# Designing an antibody Fv against a Dothideomycetes ACB domain-containing protein

The target is an ACB domain-containing protein from Dothideomycetes: MAPSAEFTKAADDSKKLKQKPNNDELLELYALYKIGNGEDISKVSKPGMFDLTGKAKYNAWQKEVEAGTSAADAQKKYVAKVKELQSKYGSN

The starting Fv, numbered sequentially along each chain: VH: EVKLVESGGGLVAPGGSLKLSCAASGFTFSSYEFSWVRQTPEKRLEWVAYINRDSSKIYYPDTVKGRFTISRDNAKNTLYLQMSSLKSEDTAIYYCIRIEGYLLYWGQGTTLTVSS VL: DVLMTQTPLSLPVSLGDQASISCRSSQTLEDDLGLIALEWYLQKPGQSPKLLIYRVSKRYSGVPDRFSGSGSGTDFTLKISRVEAEDLGVYYCFQGLGKTATFGGGTKLEIK

In silico complex, binder last:
């Protein structure tokens, strides 16, 4: 499934927030982005000891995969989350 | 209860060798990655070895590369650190570390002293 | 390598005081998403280090709410709002970014 125009725009908009989202918000966006692009977590190596941020990203992605979120739903949730963050933090 | 018990520390002359062991219990040993971290007499903490679940990925910092070898025996639930060409700078308490995501579970430590 | 500098090296306090410990990195600890995996550990006398705070500000299970972590970029702080006797020991910050993993030099929290 190709990314929607709304999803692609939201990905661009997520980089234009006036304040950086906190770690939990960034991890949520990451997980939804990977699934929304149709990326397959089974094809990615688990990060090692030295890559704590990589471990956080992998675990967030895996948790969302285990929740059964489809690529289409992930795109919609991603768009919604970016709009929420724009309201919370402001856009440039 | 997760338990990690290090042993094999002692007094060794410079240039000598020593093998540390870490006996693990209370969890499925083969499901976890492990590391060794040492604490110097100055209380600095330094990572010295890493091994993944099946030993296919092993890493060392330059300070010990070529002198230290981490290994594991999943059948015996035991982690090892073989140390050779020991220097006075290697004097430290050595901790066995189980890695679970972000979380480091530390053993009790075993002391190595390298002294002439 | 990423250097982690803690200040102060020794922090004498009275029980009930507020305490603040600083950790500074030689480069930003943010990954490409802006995530930071900065942790704080407490080593009590005769014990191994125990996790207090992960991901800058998240308290590990069972850690009292008098402990708080904050910071971004290169500057991070651990605060203890009311020091109790069980809080005494050596505090370490720890970073894991990409292929680097570094501990700070430690801050000893002790009674005046």
């Amino acid at each position: 499934m190709a990314p929607s125009a709304e999803f692609t725009k939201a990905a661009d908009d997520s980089k234009k927030l006036k304040q950086k989202p906190n770690n939990d918000e960034l991890l949520e966006l990451y997980a939804l982005y990977k699934i929304g692009n149709g990326e397959d977590i089974s094809k990615v190596s688990k990060p090692g000891m030295f890559d704590l941020t990589g471990k956080a990203k992998y675990n967030a992605w895996q948790k969302e995969v285990e929740a059964g979120t489809s690529a289409a739903d992930a795109q919609k949730k991603y768009v919604a989350k970016v709009k929420e963050l724009q309201s919370k933090y402001g856009s440039n | 209860e997760v338990k990690l018990v290090e042993s094999g520390g002692g007094l060794v002359a410079p240039g000598g060798s020593l093998k540390l062991s870490c006996a693990a219990s209370g969890f499925t040993f083969s499901s976890y990655e492990f590391s060794w971290v040492r604490q110097t007499p100055e209380k600095r903490l330094e990572w010295v070895a890493y091994i993944n679940r099946d030993s296919s990925k092993i890493y060392y910092p330059d300070t010990v590369k070529g002198r230290f070898t981490i290994s594991r025996d999943n059948a015996k639930n035991t982690l090892y650190l073989q140390m050779s060409s020991l220097k006075s700078e290697d004097t430290a308490i050595y901790y066995c570390i189980r890695i679970e995501g972000y979380l480091l579970y530390w053993g009790q430590g075993t002391t190595l002293t390298v002294s002439s | 390598d990423v250097l982690m500098t803690q200040t102060p090296l020794s922090l004498p306090v009275s029980l009930g005081d507020q305490a603040s410990i600083s950790c500074r990195s030689s480069q930003t600890l943010e990954d490409d998403l802006g995530l930071i995996a900065l942790e704080w550990y407490l080593q009590k006398p005769g014990q191994s280090p125990k996790l207090l705070i992960y991901r800058v500000s998240k308290r590990y299970s069972g850690v009292p709410d008098r402990f708080s972590g904050s910071g971004s970029g290169t500057d991070f702080t651990l605060k203890i709002s009311r020091v109790e006797a069980e809080d005494l020991g050596v505090y370490y910050c720890f970073q894991g970014l990409g292929k680097t993993a570094t501990f700070g030099g430690g801050t000893k929290l002790e009674i005046k």

All complexes described here are computer models, and all binding outcomes are predictions drawn from them rather than measurements.

## CDR-H2 and CDR-L3

VH K57L is predicted to be harmless, with no gain over the starting design. Neither the lysine nor the leucine makes a lasting contact with the target, which probably explains why losing the charge matters so little. The starting design remains the incumbent.

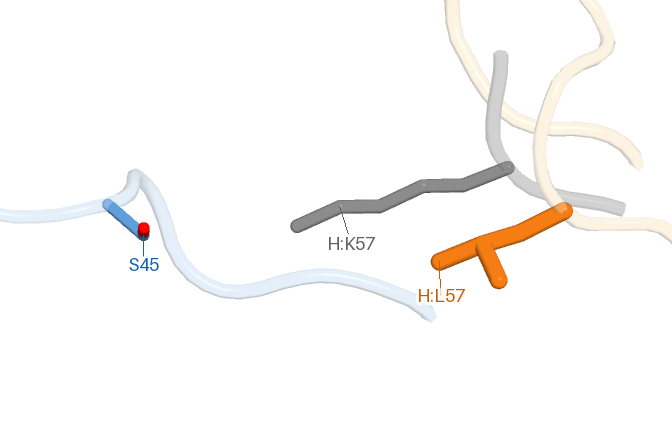
VH K57L near target S45, with the old side chain in gray, the new one in orange and the target in blue. Dashes in these pictures mark polar contacts in a single prediction; the discussion ignores those that don't recur across predictions.

VL T100I also leaves predicted binding about the same. The CDR-L3 threonine only grazes target F50, and the more hydrophobic isoleucine finds no stable partner. Threonine stays.

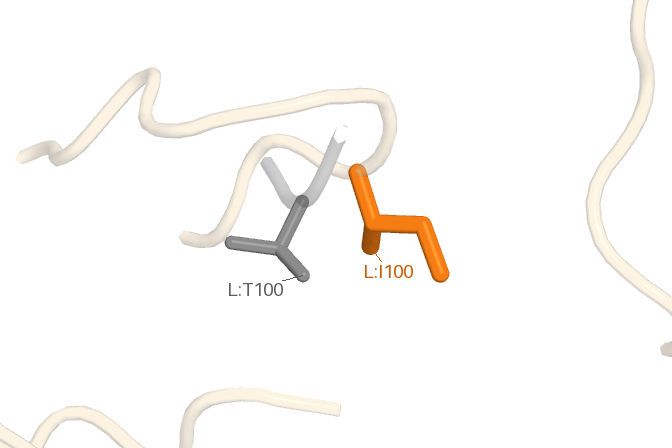
VL T100I, with no target residue near enough to be shown.

## Around target K55 and K57

The VL D31N mutant is predicted to bind more weakly. In CDR-L1, the aspartate packs against target T53, hydrogen-bonds to it and forms a salt bridge with target K57. With asparagine, the complex has no reliable modeled arrangement. The two side chains are nearly the same size and both can hydrogen-bond, so the missing negative charge is the likely cause. The aspartate is retained.

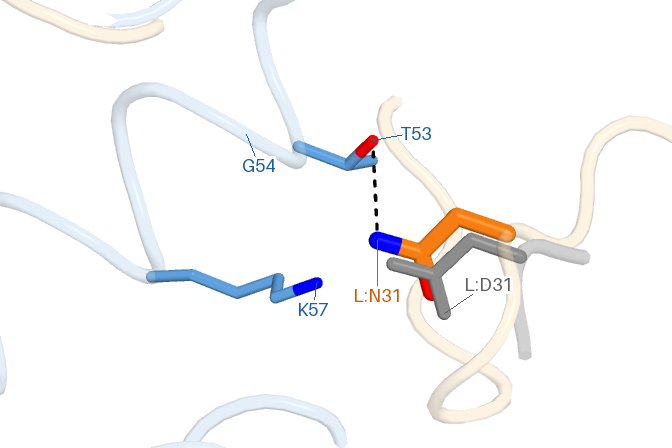
VL D31N beside target T53, G54 and K57.

Together, VH E33L/VL G98Y are predicted to be harmful. VH E33, in CDR-H1, forms a salt bridge with target K55, while VL G98, in CDR-L3, brushes target F50 and D51. This mutant also lacks a dependable pose. Leucine cannot pair with a lysine's charge, and tyrosine may crowd the space a glycine leaves, but either mutation could be responsible. Neither is kept.

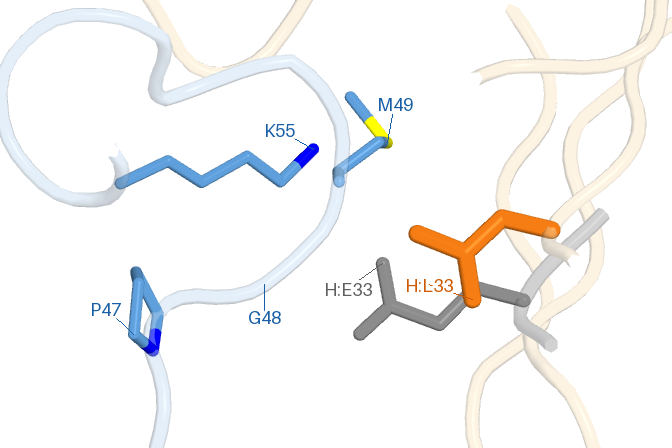
VH E33L with target P47, G48, M49 and K55.

## CDR-L1 against the target helices

With VL L35V, the Fv is predicted to bind more tightly. The leucine packs against target N23, L26, L27, T53 and K57, whereas valine reaches only L26, L27 and T53. Meanwhile VL A37 gains packing on target T53 and VL R55 on target L27, although VL D31 loses its hydrogen bond to T53. The shorter side chain may let its neighbors settle against the helices while still covering the two target leucines. This mutant becomes the incumbent.

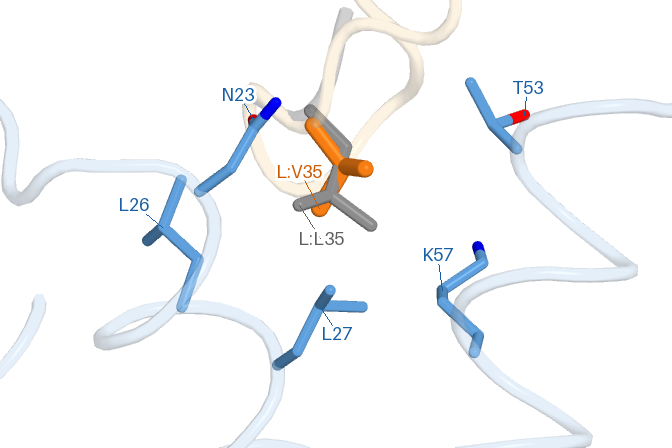
VL L35V among target N23, L26, L27, T53 and K57.

Next door, VL G34A is predicted to be very harmful. The glycine's backbone hydrogen-bonds to target K20, and with alanine the model no longer places the Fv with confidence. Even a methyl group may be too much here, or the loop may need backbone angles that only glycine adopts easily. The incumbent stands.

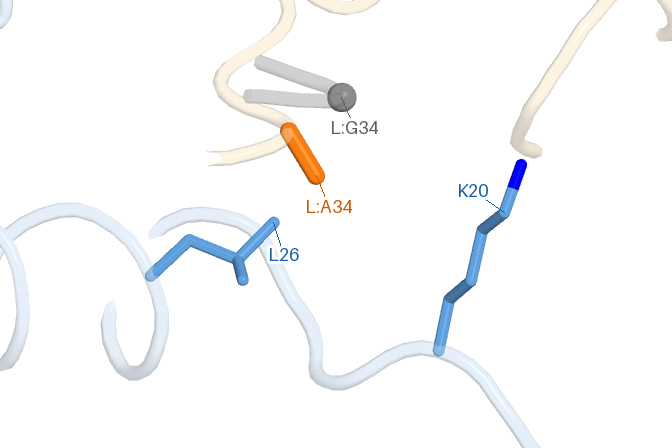
VL G34A near target K20 and L26.

## CDR-H3 and the target's M49 loop

The VH L104W mutant is predicted to bind much more tightly. The CDR-H3 leucine has no consistent contact with the target, but tryptophan packs against target M49. Its broad ring plausibly supplies the reach and surface to bury this flexible, hydrophobic side chain. The gain comes even though VL D32 loses its salt bridge to target K57 and VL L33 stops packing on that lysine. The new incumbent carries both VH L104W and VL L35V.

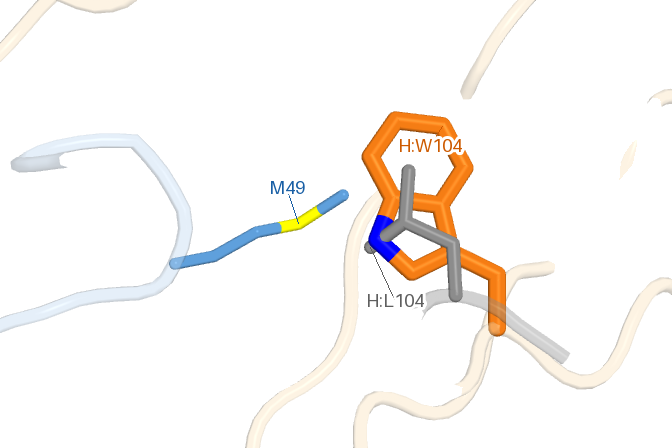
VH L104W next to target M49.

## Near target N23 and D24

VL I36P/K58R is predicted to weaken binding. The backbone of VL I36 hydrogen-bonds to target N23, while proline keeps no regular contact. In CDR-L2, arginine preserves the salt bridge that VL K58 makes with target D24. The Fv shifts, bringing CDR-H1 against target K46 and G48 but losing VH S35 packing on M49, the VH G101 backbone bond to K55 and VL D31 packing on T53. Proline is the natural suspect because it restricts the backbone and lacks an amide hydrogen, but the pair does not isolate it. Both mutations are dropped.

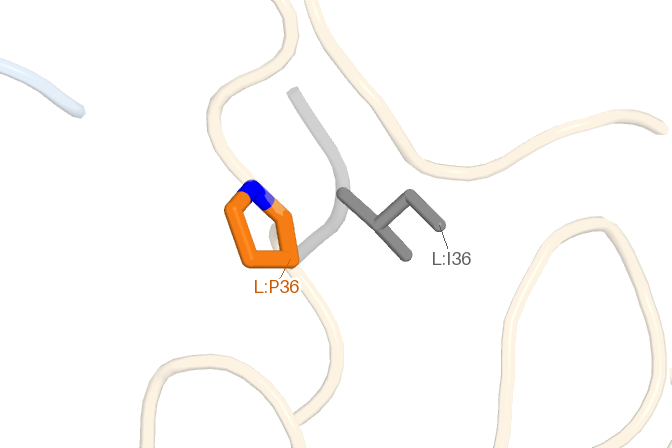
VL I36P, with the old binder overlaid on the new pose and no target residue close enough to draw.

On its own, VL I36Y is predicted to be strongly harmful. The backbone bond to target N23 survives, but VL G34 loses its bond to K20, VL V35 its packing on L26 and VL A37 its packing on T53. New contacts from VL D32 to target K57 and from VL L33 to L26 and K57 do not compensate. Taken with the proline mutant, this suggests that isoleucine helps shape CDR-L1 so that its neighbors meet the target. It stays.

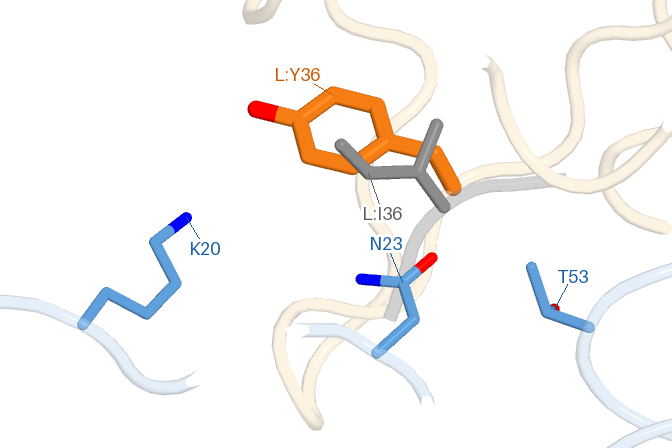
VL I36Y with target K20, N23 and T53.

## Around target M49, F50 and L52

Weaker binding is predicted for VH R53Y/W104F. Position 53, in CDR-H2, has no persistent contact as either arginine or tyrosine. At 104, phenylalanine packs on target F50 where tryptophan packs on M49. VH S35 and I99 also lose M49, and VL L97 loses its backbone bond to F50. In exchange, VH W47 and Y50 contact M49, and VH E33 pairs with target K55. The smaller ring may fill this space less well, though the tyrosine's share is unknown. The incumbent is unchanged.

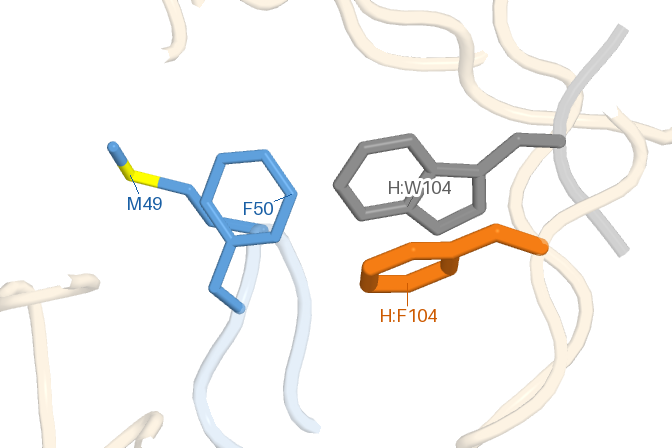
VH W104F beside target M49 and F50.

VL L97V is predicted to be harmless but no improvement. Both residues make the same backbone-to-backbone hydrogen bond from CDR-L3 to target F50, a contact that need not depend on side-chain length. Leucine is kept.

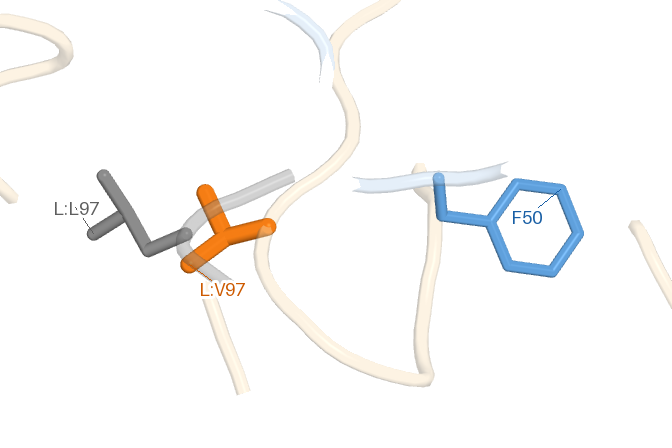
VL L97V next to target F50.

The VH W104P/VL E39N mutant is predicted to bind far more weakly. Proline gives up the tryptophan's packing on target M49, and the shorter asparagine in CDR-L1 only skims target L52, against which the glutamate packs. VH S35 loses target M49, VH G101 loses K55 and VL R55 loses A56, while VH W47 gains M49 and salt bridges form to K55 and K57. Losing the ring fits the earlier results at 104, but both mutations remove packing and neither can take sole blame. Neither is carried forward.

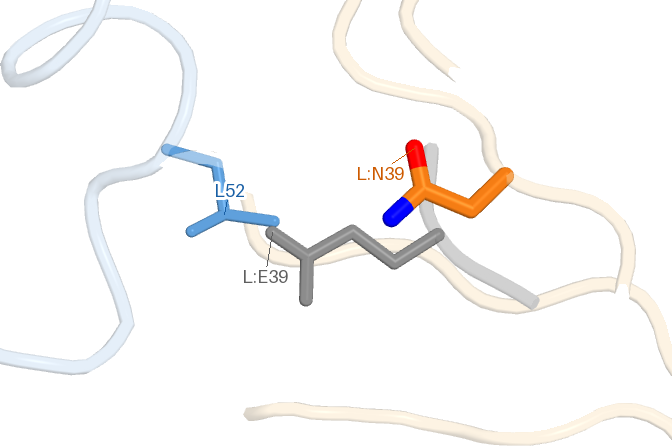
VL E39N beside target L52.

For VL F94L, the prediction is again weaker binding. Leucine packs on target F50 and L52 just as the CDR-L3 phenylalanine does, so those contacts alone do not explain the result. VL V35 loses its packing on target T53 and VL L97 its bond to F50, while VL D32 regains its salt bridge to K57. An aromatic ring may simply fit this hydrophobic pair better. Phenylalanine remains.

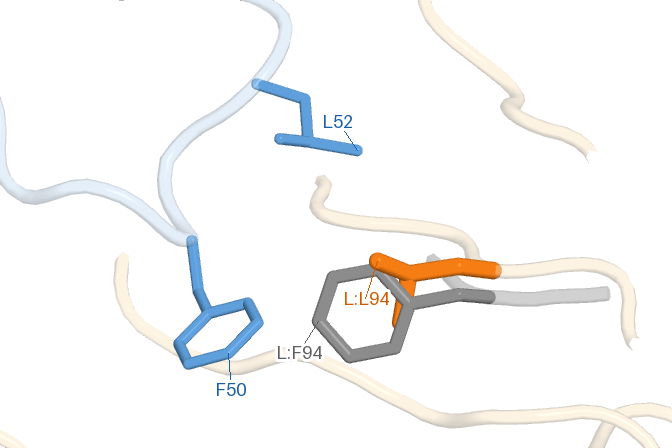
VL F94L against target F50 and L52.

## Between target Y30 and K57

VH I99L/VL L33D is predicted to be helpful. In CDR-H3, isoleucine packs on target M49, while leucine reaches both M49 and F50. In CDR-L1, aspartate keeps the leucine's contact with target Y30 and adds packing and a salt bridge with target K57. VH S35 switches from target M49 to F50, VL V35 trades L26 for K57, and VL L97 loses its bond to F50. Broader hydrophobic coverage and the new charge pair are both plausible causes, and their effects cannot be separated. Both mutations join the incumbent.

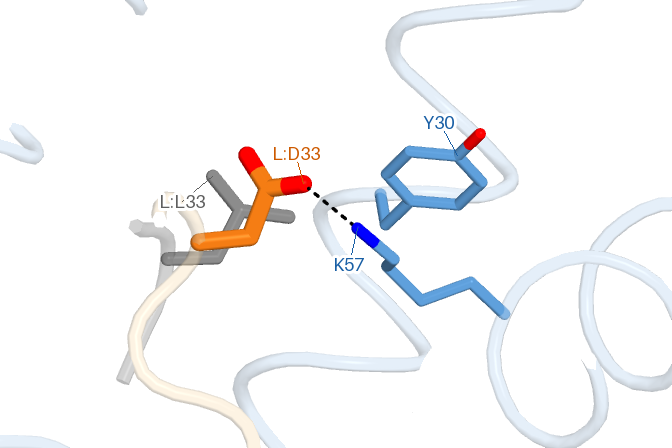
VL L33D with target Y30 and K57.

VL D33F/G96V is predicted to bind much more weakly. Phenylalanine gives up the aspartate's packing on target Y30 and K57 and its salt bridge, instead packing on T53 and bonding to N23 through its backbone. In CDR-L3, valine packs on target F50 and L52 but loses the glycine's backbone-to-backbone bond with L52. The pose moves, VH S35 and W104 come off target F50, and CDR-H1 and CDR-H2 form new contacts along the same target loop. Added bulk at either site could displace the Fv. Both mutations are discarded.

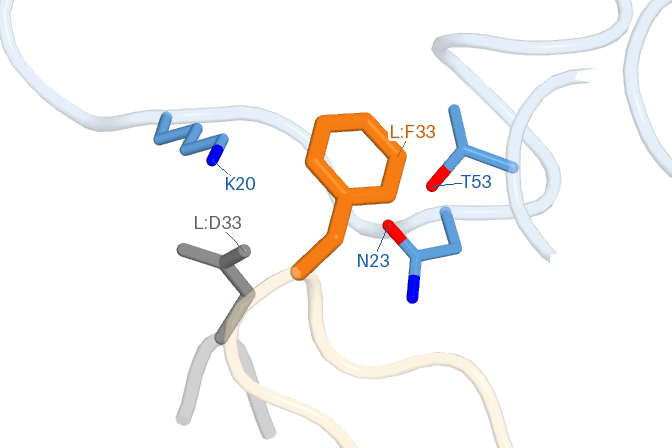
VL D33F near target K20, N23 and T53, with the old binder overlaid on the new pose.

## The resulting design

The best design carries VH I99L/L104W and VL L33D/L35V. Its interface is modeled with confidence, and it is predicted to bind far more tightly than the starting Fv.

Its sequences are: VH: EVKLVESGGGLVAPGGSLKLSCAASGFTFSSYEFSWVRQTPEKRLEWVAYINRDSSKIYYPDTVKGRFTISRDNAKNTLYLQMSSLKSEDTAIYYCIRLEGYLWYWGQGTTLTVSS VL: DVLMTQTPLSLPVSLGDQASISCRSSQTLEDDDGVIALEWYLQKPGQSPKLLIYRVSKRYSGVPDRFSGSGSGTDFTLKISRVEAEDLGVYYCFQGLGKTATFGGGTKLEIK

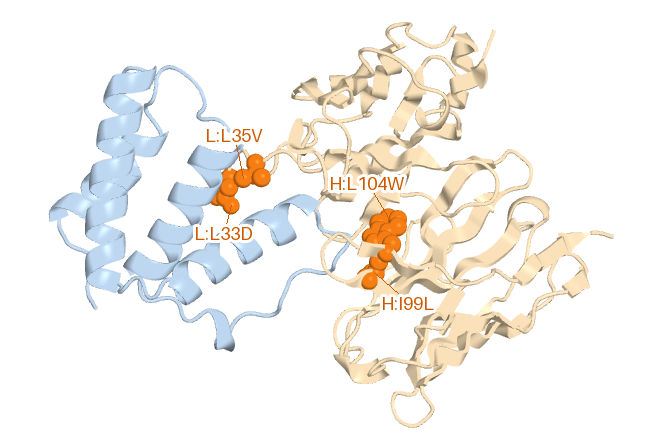
The final complex, with the target in pale blue, the Fv in pale orange and side chains that differ from the start as orange spheres.

## What the target wants

The predictions favor hydrophobic cover for target M49, F50 and L52. Tryptophan at VH 104 gives the largest gain, first packing on M49 and, in the final model, on F50. VH L99 covers both residues, and phenylalanine is preferred to leucine at VL 94, against F50 and L52.

Around the target's lysines, the models favor acidic side chains. VL D31 has the clearest support and shares target K57 with VL D33, whose benefit is seen only alongside VH I99L. VL E30 pairs with target K20, and VL K58 supplies the opposite charge for target D24, though neither role is tested by removing the charge.

Against the helices, the favored CDR-L1 has glycine at VL 34, a compact valine at 35 and isoleucine at 36, with backbone bonds to target K20 and N23. The predictions argue against neutralizing VL D31, enlarging VL G34 or putting tyrosine at VL 36. On the less direct evidence of double mutants, they also discourage proline at VL 36, smaller residues at VH 104 and bulk at VL G96 or G98. The substitutions tried at VH 57, VL 97 and VL 100 make little predicted difference.